# A nanobody against a YCII-related protein from Chitinophaga

Target sequence: MNYGQPHGVLLFFNRGKNWSREDRMAYLAAQTAFYGQLQQQGKVLQTSRLVHEEGLFVSLSISSDTELCTILANDPAIQAEVSQVIHAVPVTF

Starting nanobody (VHH), the binder: QVQLVESGGGLVRTGGSLRLSCAASGSNSRIVMTKWYRQAPGLQREWIATIIGRVFIRYASSVEGRFTGSRENEETVYLYLNNLEPEDTAVYYCEVYIAKTKQWYWGQGTQVTVSS

Folding the sequences together gives this model.
Amino acid sequence: MNYGQPHGVLLFFNRGKNWSREDRMAYLAAQTAFYGQLQQQGKVLQTSRLVHEEGLFVSLSISSDTELCTILANDPAIQAEVSQVIHAVPVTF
Amino acid sequence: QVQLVESGGGLVRTGGSLRLSCAASGSNSRIVMTKWYRQAPGLQREWIATIIGRVFIRYASSVEGRFTGSRENEETVYLYLNNLEPEDTAVYYCEVYIAKTKQWYWGQGTQVTVSS
């Protein structure tokens, strides 16, 4: 059993290098659905699209850096480079 | 096949600066997270910095304010070492998580030597 303590991270996203692609809205919708599924699993505490649609805030409850990496590797907007993490703040909940 | 290459080490005088790089070679080697470590002679390996996305999320207190990370692209991360002191002498390592392979990889290290 891994004895690492649960912790949280606040993630801030903004435009990725492929933001100008015409199909970007499909990836942003997929991203929203992706974190919505994680919220139902208790891994996401809150997701907020910032006032400008290019920005996204997600608070995650994770048990390890590996779990965070797995989540980010599967984010469809990151995979398409439509979105990128611009800030990550470790927190306690 | 993913290979990590750290580079940019060398000999500098106290107060000097270096830019280290950590590059994943091999097609489609998108880095999700990079951790930088160092190991001075006779000491245990010490974590010094973590990068996710375009910004470092945390630095060790011993280097905060002097070391700064940046991301060149999806496969390359830099660590800028400024105002170096003799106690910064160590082999510097990167450890990266690659999205496609879902694994952590270590580089072989780059030597930094700071003379008085």

The site combines a target helix, including D65, C69 and L72, with a strand around I86. The binder's CDR1 and CDR3 face the helix, and CDR2 reaches the strand. Numbering is sequential along each chain, with no antibody scheme.

All structures and effects on binding are a model's predictions, not measurements. Each step mutates the binder and is compared with the baseline, the best design so far.

## Between helix and strand

Step 1 combines I52L in CDR2 with Y97F in CDR3. I52 rests against target L68 and L72, while Y97 touches target C69 and hydrogen-bonds to T70. The model finds the pair more likely to bind, and it becomes the baseline. L52 adds target A88 to its contacts, and F97 keeps C69. Leucine may fit better, or the tyrosine hydroxyl may contribute little; the two effects cannot be separated.

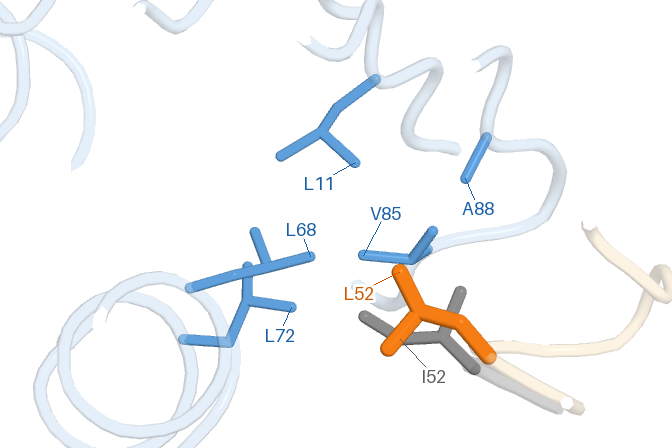
I52L near target L68, L72 and A88, with the old side chain gray, the new one orange and target residues blue. Only one of the repeated predictions is pictured each time, with dashes for its possible hydrogen bonds; some don't hold up in repeat predictions, and the text doesn't count them.

Step 2 makes F56S, at a CDR2 residue with no lasting target contact. Binding becomes more likely, by the model, and the serine stays. S56 touches target H87 and hydrogen-bonds to the A88 backbone. Removing a bulky ring probably lets the loop settle against the strand.

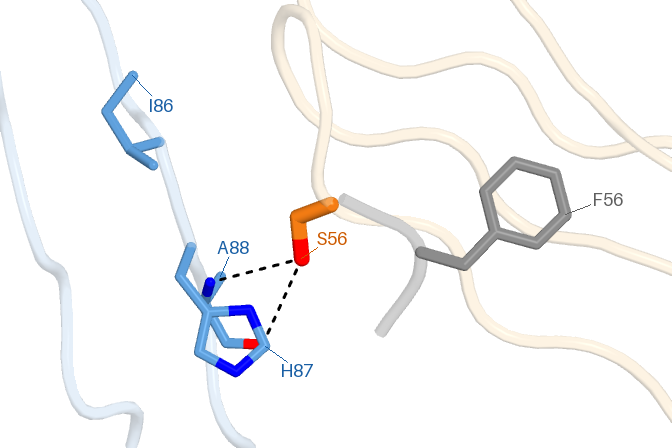
F56S beside target I86, H87 and A88.

## CDR1 and CDR3 along the helix

Step 3 tries T101L in CDR3, where threonine does not engage the target. The predicted chance of binding hardly moves, so the baseline stands. Leucine finds no partner either, presumably being too far away to bury its hydrophobic surface.

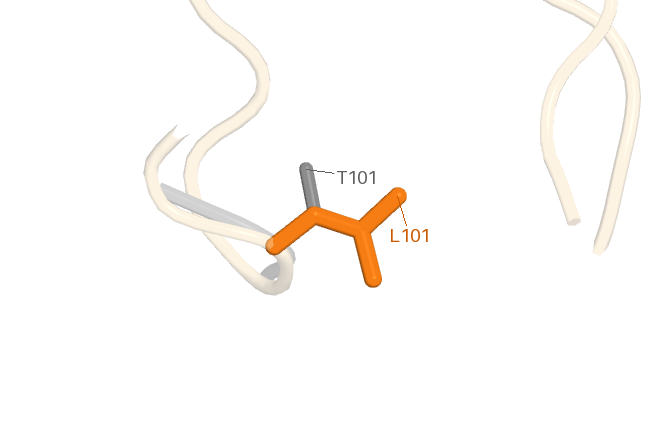
T101L, with no target residue close enough to draw.

Step 4 is V32L, at a CDR1 valine lying against target C69 and L72. The model rates it about as likely to bind, and it is not kept. L32 trades C69 for A73, and binder R30 gains contacts at target I78 and E81, but CDR3 loses some with the helix. These changes may cancel.

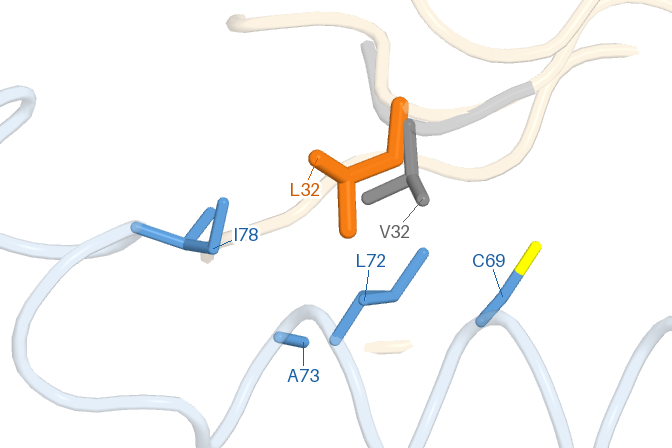
V32L among target C69, L72, A73 and I78.

In step 5, K35T replaces the CDR1 lysine that forms a salt bridge with target D65. This design is less likely to bind, by the model, and is dropped. Short, neutral threonine does not reach the target, so the lost charge pair is the probable cause.

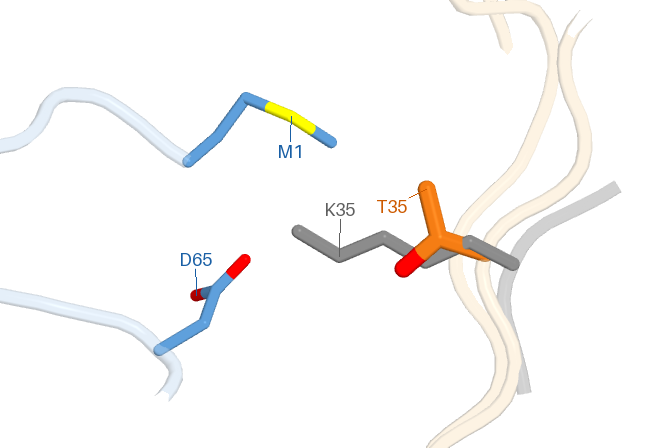
K35T near target M1 and D65.

Step 6 pairs V32I with F97L. V32 touches target C69 and L72, and F97 touches C69 and T70. The model makes binding far less likely, and both are discarded. It cannot place the binder with confidence, leaving no contacts to interpret. Losing the ring's broad face is a plausible cause, but isoleucine may contribute.

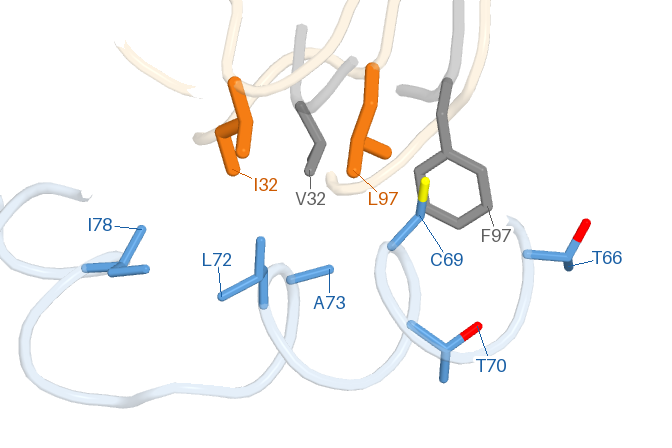
F97L and V32I near target C69, T70 and L72.

## CDR2 and the target's N-terminus

Step 7 introduces T50I and L52Y. T50 only grazes target M1 and Y3, and L52 touches target A88. Predicted binding is far less likely, so neither is retained. I50 holds no contact, while Y52 reaches A88 and P90, and binder F97 loses target T70. Crowding by the larger side chains is possible, but the contacts do not explain so large a drop.

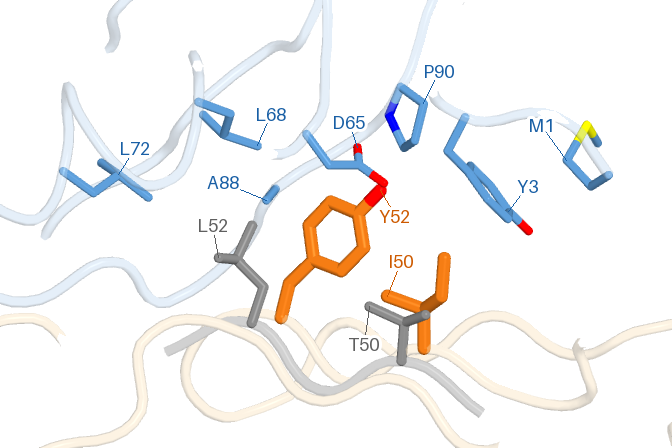
L52Y and T50I near target Y3, L68, A88 and P90.

Step 8 brings together I57V, R58Q and, in CDR3, A99L. I57 has no persistent partner, R58 brushes target M1, Y3 and P90, and A99 touches target A73. By the model, the trio is more likely to bind, and all three enter the baseline. V57 skims Y3, Q58 settles against Y3 and P90, and L99 keeps A73. Binder R30 also gains hydrogen bonds to the target backbone at I78 and Q79. Closer packing may explain the gain, though no single mutation can claim it.

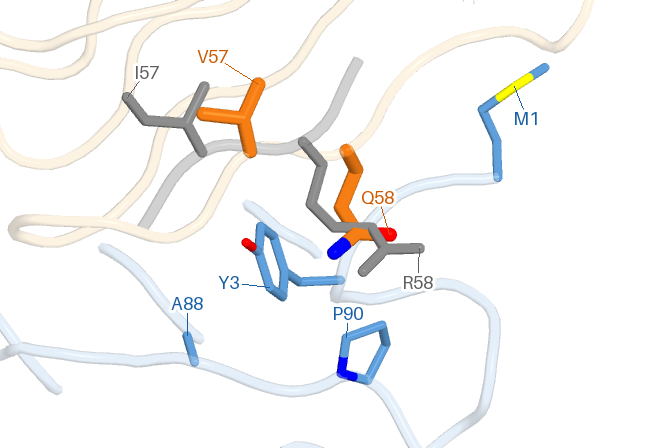
R58Q and I57V near target M1, Y3 and P90.

Step 9, Q58N, shortens the side chain touching target Y3 and P90. The model sees essentially the same likelihood of binding, and glutamine remains. N58 loses P90 but adds a hydrogen bond to Y3, apparently an even exchange.

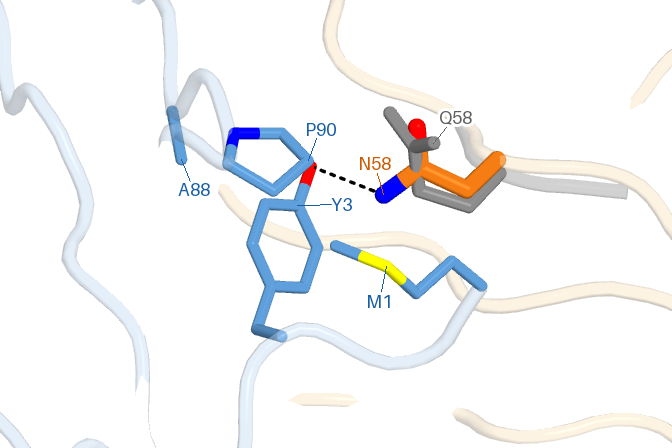
Q58N near target Y3 and P90.

## The strand edge and its surroundings

Step 10 combines R54K, V57T and F97L. R54 pairs backbone to backbone with target V85 and I86, V57 grazes target Y3, and F97 touches target C69. Binding is far less likely in the model's view, and the set is rejected. No reliable placement emerges. F97L is the suspect because it also appears in step 6, although neither step isolates it.

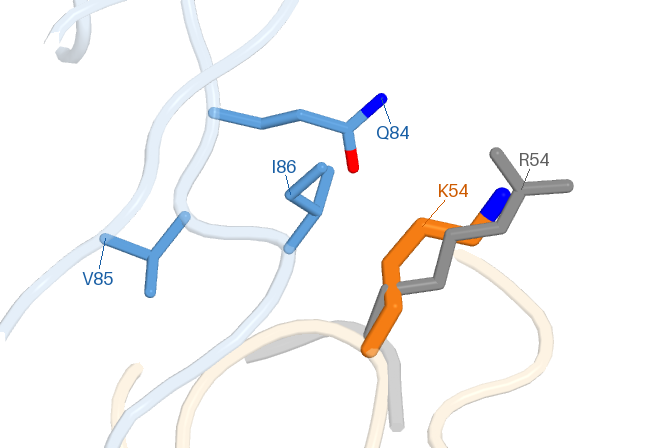
R54K beside target Q84, V85 and I86.

Step 11 rewrites the CDR2 tip with R54I, V55L and S56M. R54 and V55 both make backbone hydrogen bonds to target I86, while S56 touches target H87 and bonds to the A88 backbone. The modelled likelihood of binding stays level, and the baseline is unchanged. The bonds to I86 survive, and M56 contacts H87 and A88 without serine's hydrogen bond. Main-chain pairing, which many side chains can support, probably holds this segment.

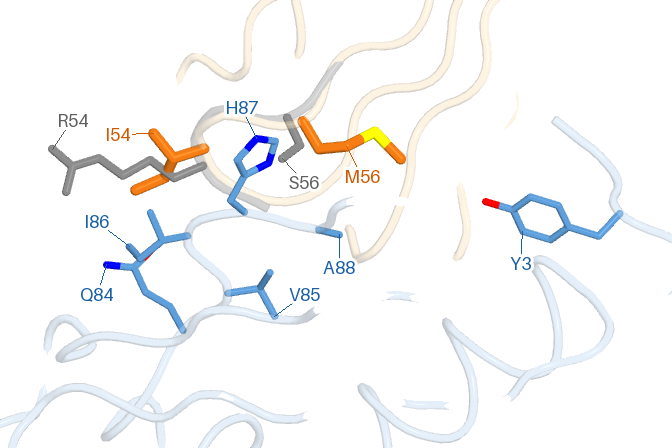
S56M and R54I along target V85, I86, H87 and A88.

Step 12 tests R30Y and Q58V. In CDR1, R30 bonds to the backbone of target I78 and Q79 and forms a salt bridge with E81; Q58 touches target Y3 and P90. The pair is about equally likely to bind, by the model, and is set aside. Y30 lies against I78 and E81, V58 keeps both partners, and binder L99 gains I78. Packing may compensate for the lost polar bonds.

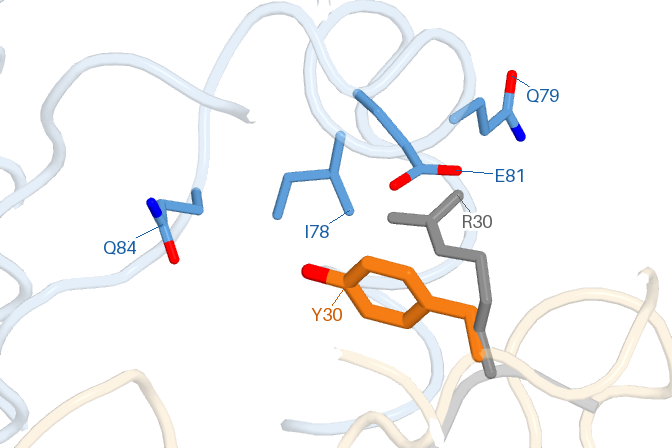
R30Y near target I78, Q79 and E81.

Step 13, V55G, removes a side chain that touches target I86 and H87. The model registers no real change in the chance of binding, and valine stays. Glycine loses the packing but keeps the backbone bond to I86, again suggesting that the main chain matters most here.

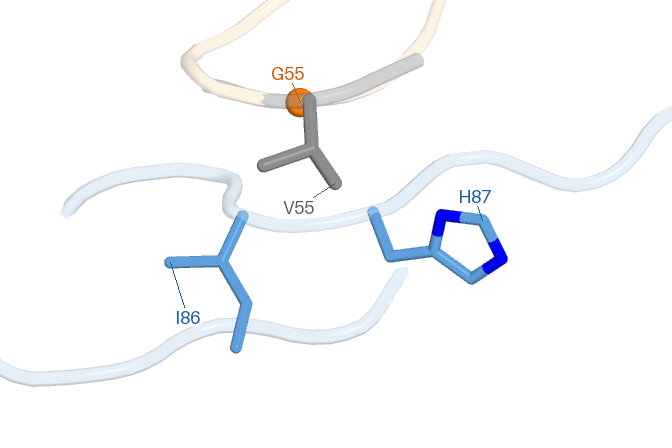
V55G beside target I86 and H87.

## Contacts across strand and helix

Step 14 makes S56F, Q58N and K102E. S56 engages target H87 and A88, Q58 touches target Y3 and P90, and K102 in CDR3 touches target A73 and hydrogen-bonds to N74. The model judges this less likely to bind, so the baseline holds. F56 shifts to A88 and P90 without the hydrogen bond, N58 merely brushes M1, and E102 keeps lysine's contacts. Since Q58N alone is neutral and S56F reverses step 2, the ring is the likeliest cause, though the charge reversal may contribute.

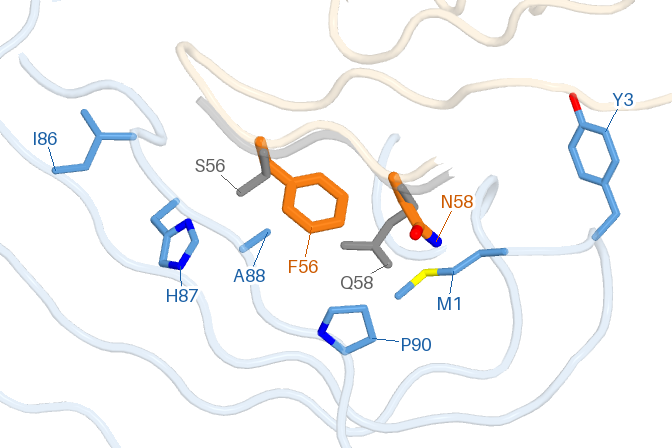
S56F and Q58N near target Y3, H87, A88 and P90.

Step 15 is F97V alone, at the ring resting on target C69. The predicted likelihood of binding falls sharply, and phenylalanine is retained. The model finds no trustworthy arrangement of the complex. Together with both F97L designs, this suggests that smaller aliphatic side chains cannot replace the ring against the helix.

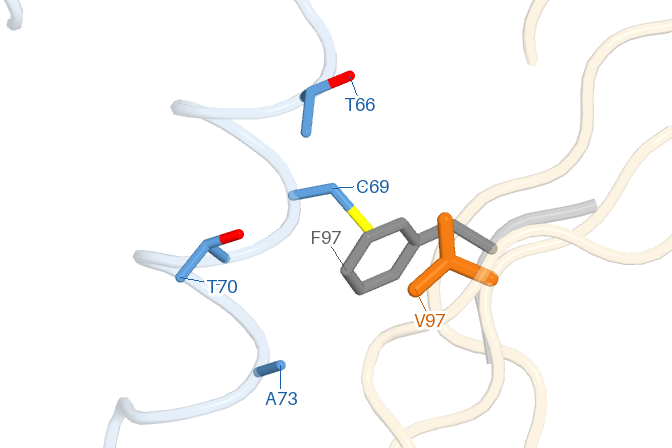
F97V near target T66, C69, T70 and A73.

Step 16 joins G53V and S56R. G53 lightly touches target V85 and I86, and S56 contacts target H87 and A88. By the model, binding is less likely, and neither mutation is kept. V53 only grazes V85, R56 has no stable partner, and binder R54 loses its backbone bond to V85. Either mutation could disturb the loop's fit along the strand.

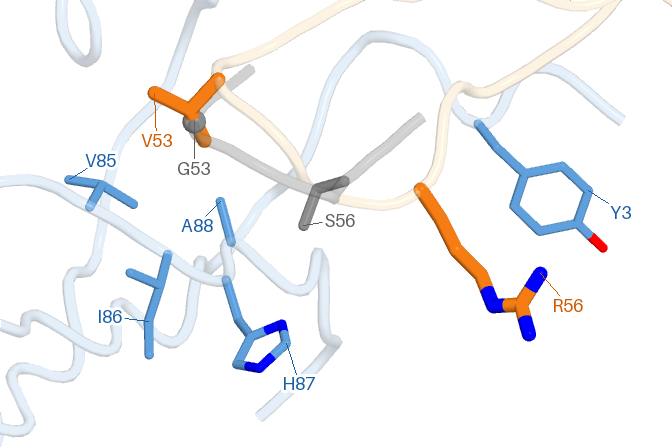
S56R and G53V along target V85, I86, H87 and A88.

## What this target wants

The best design comes from step 8 and carries I52L, F56S, I57V, R58Q, Y97F and A99L. The model gives it a confident interface and finds it far more likely to bind than the starting nanobody.

Final sequence: QVQLVESGGGLVRTGGSLRLSCAASGSNSRIVMTKWYRQAPGLQREWIATILGRVSVQYASSVEGRFTGSRENEETVYLYLNNLEPEDTAVYYCEVFILKTKQWYWGQGTQVTVSS

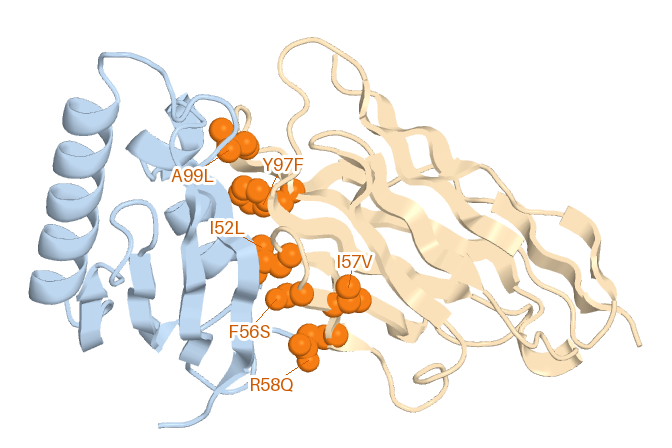
The final complex, with the target pale blue, the binder pale orange and side chains that differ from the start as orange spheres.

On the helix, the predictions favor an aromatic ring at binder position 97 against target C69, and lysine at 35 opposite target D65. Binder V32, M33, L99 and W104 supply the surrounding packing, though M33 and W104 are never varied.

On the strand, they favor a CDR2 backbone that pairs with target V85 and I86, with considerable side-chain freedom at binder 54 and 55. Serine suits 56, and methionine is tolerated in combination. Binder 58, near target Y3, accepts glutamine, asparagine or valine, and position 30 accepts arginine or tyrosine.

The predictions argue against a smaller aliphatic residue at binder 97, loss of the lysine at 35, and phenylalanine at 56. Added bulk at 50 and 52, and valine at 53 with arginine at 56, also fare poorly, though each is tested only as a pair.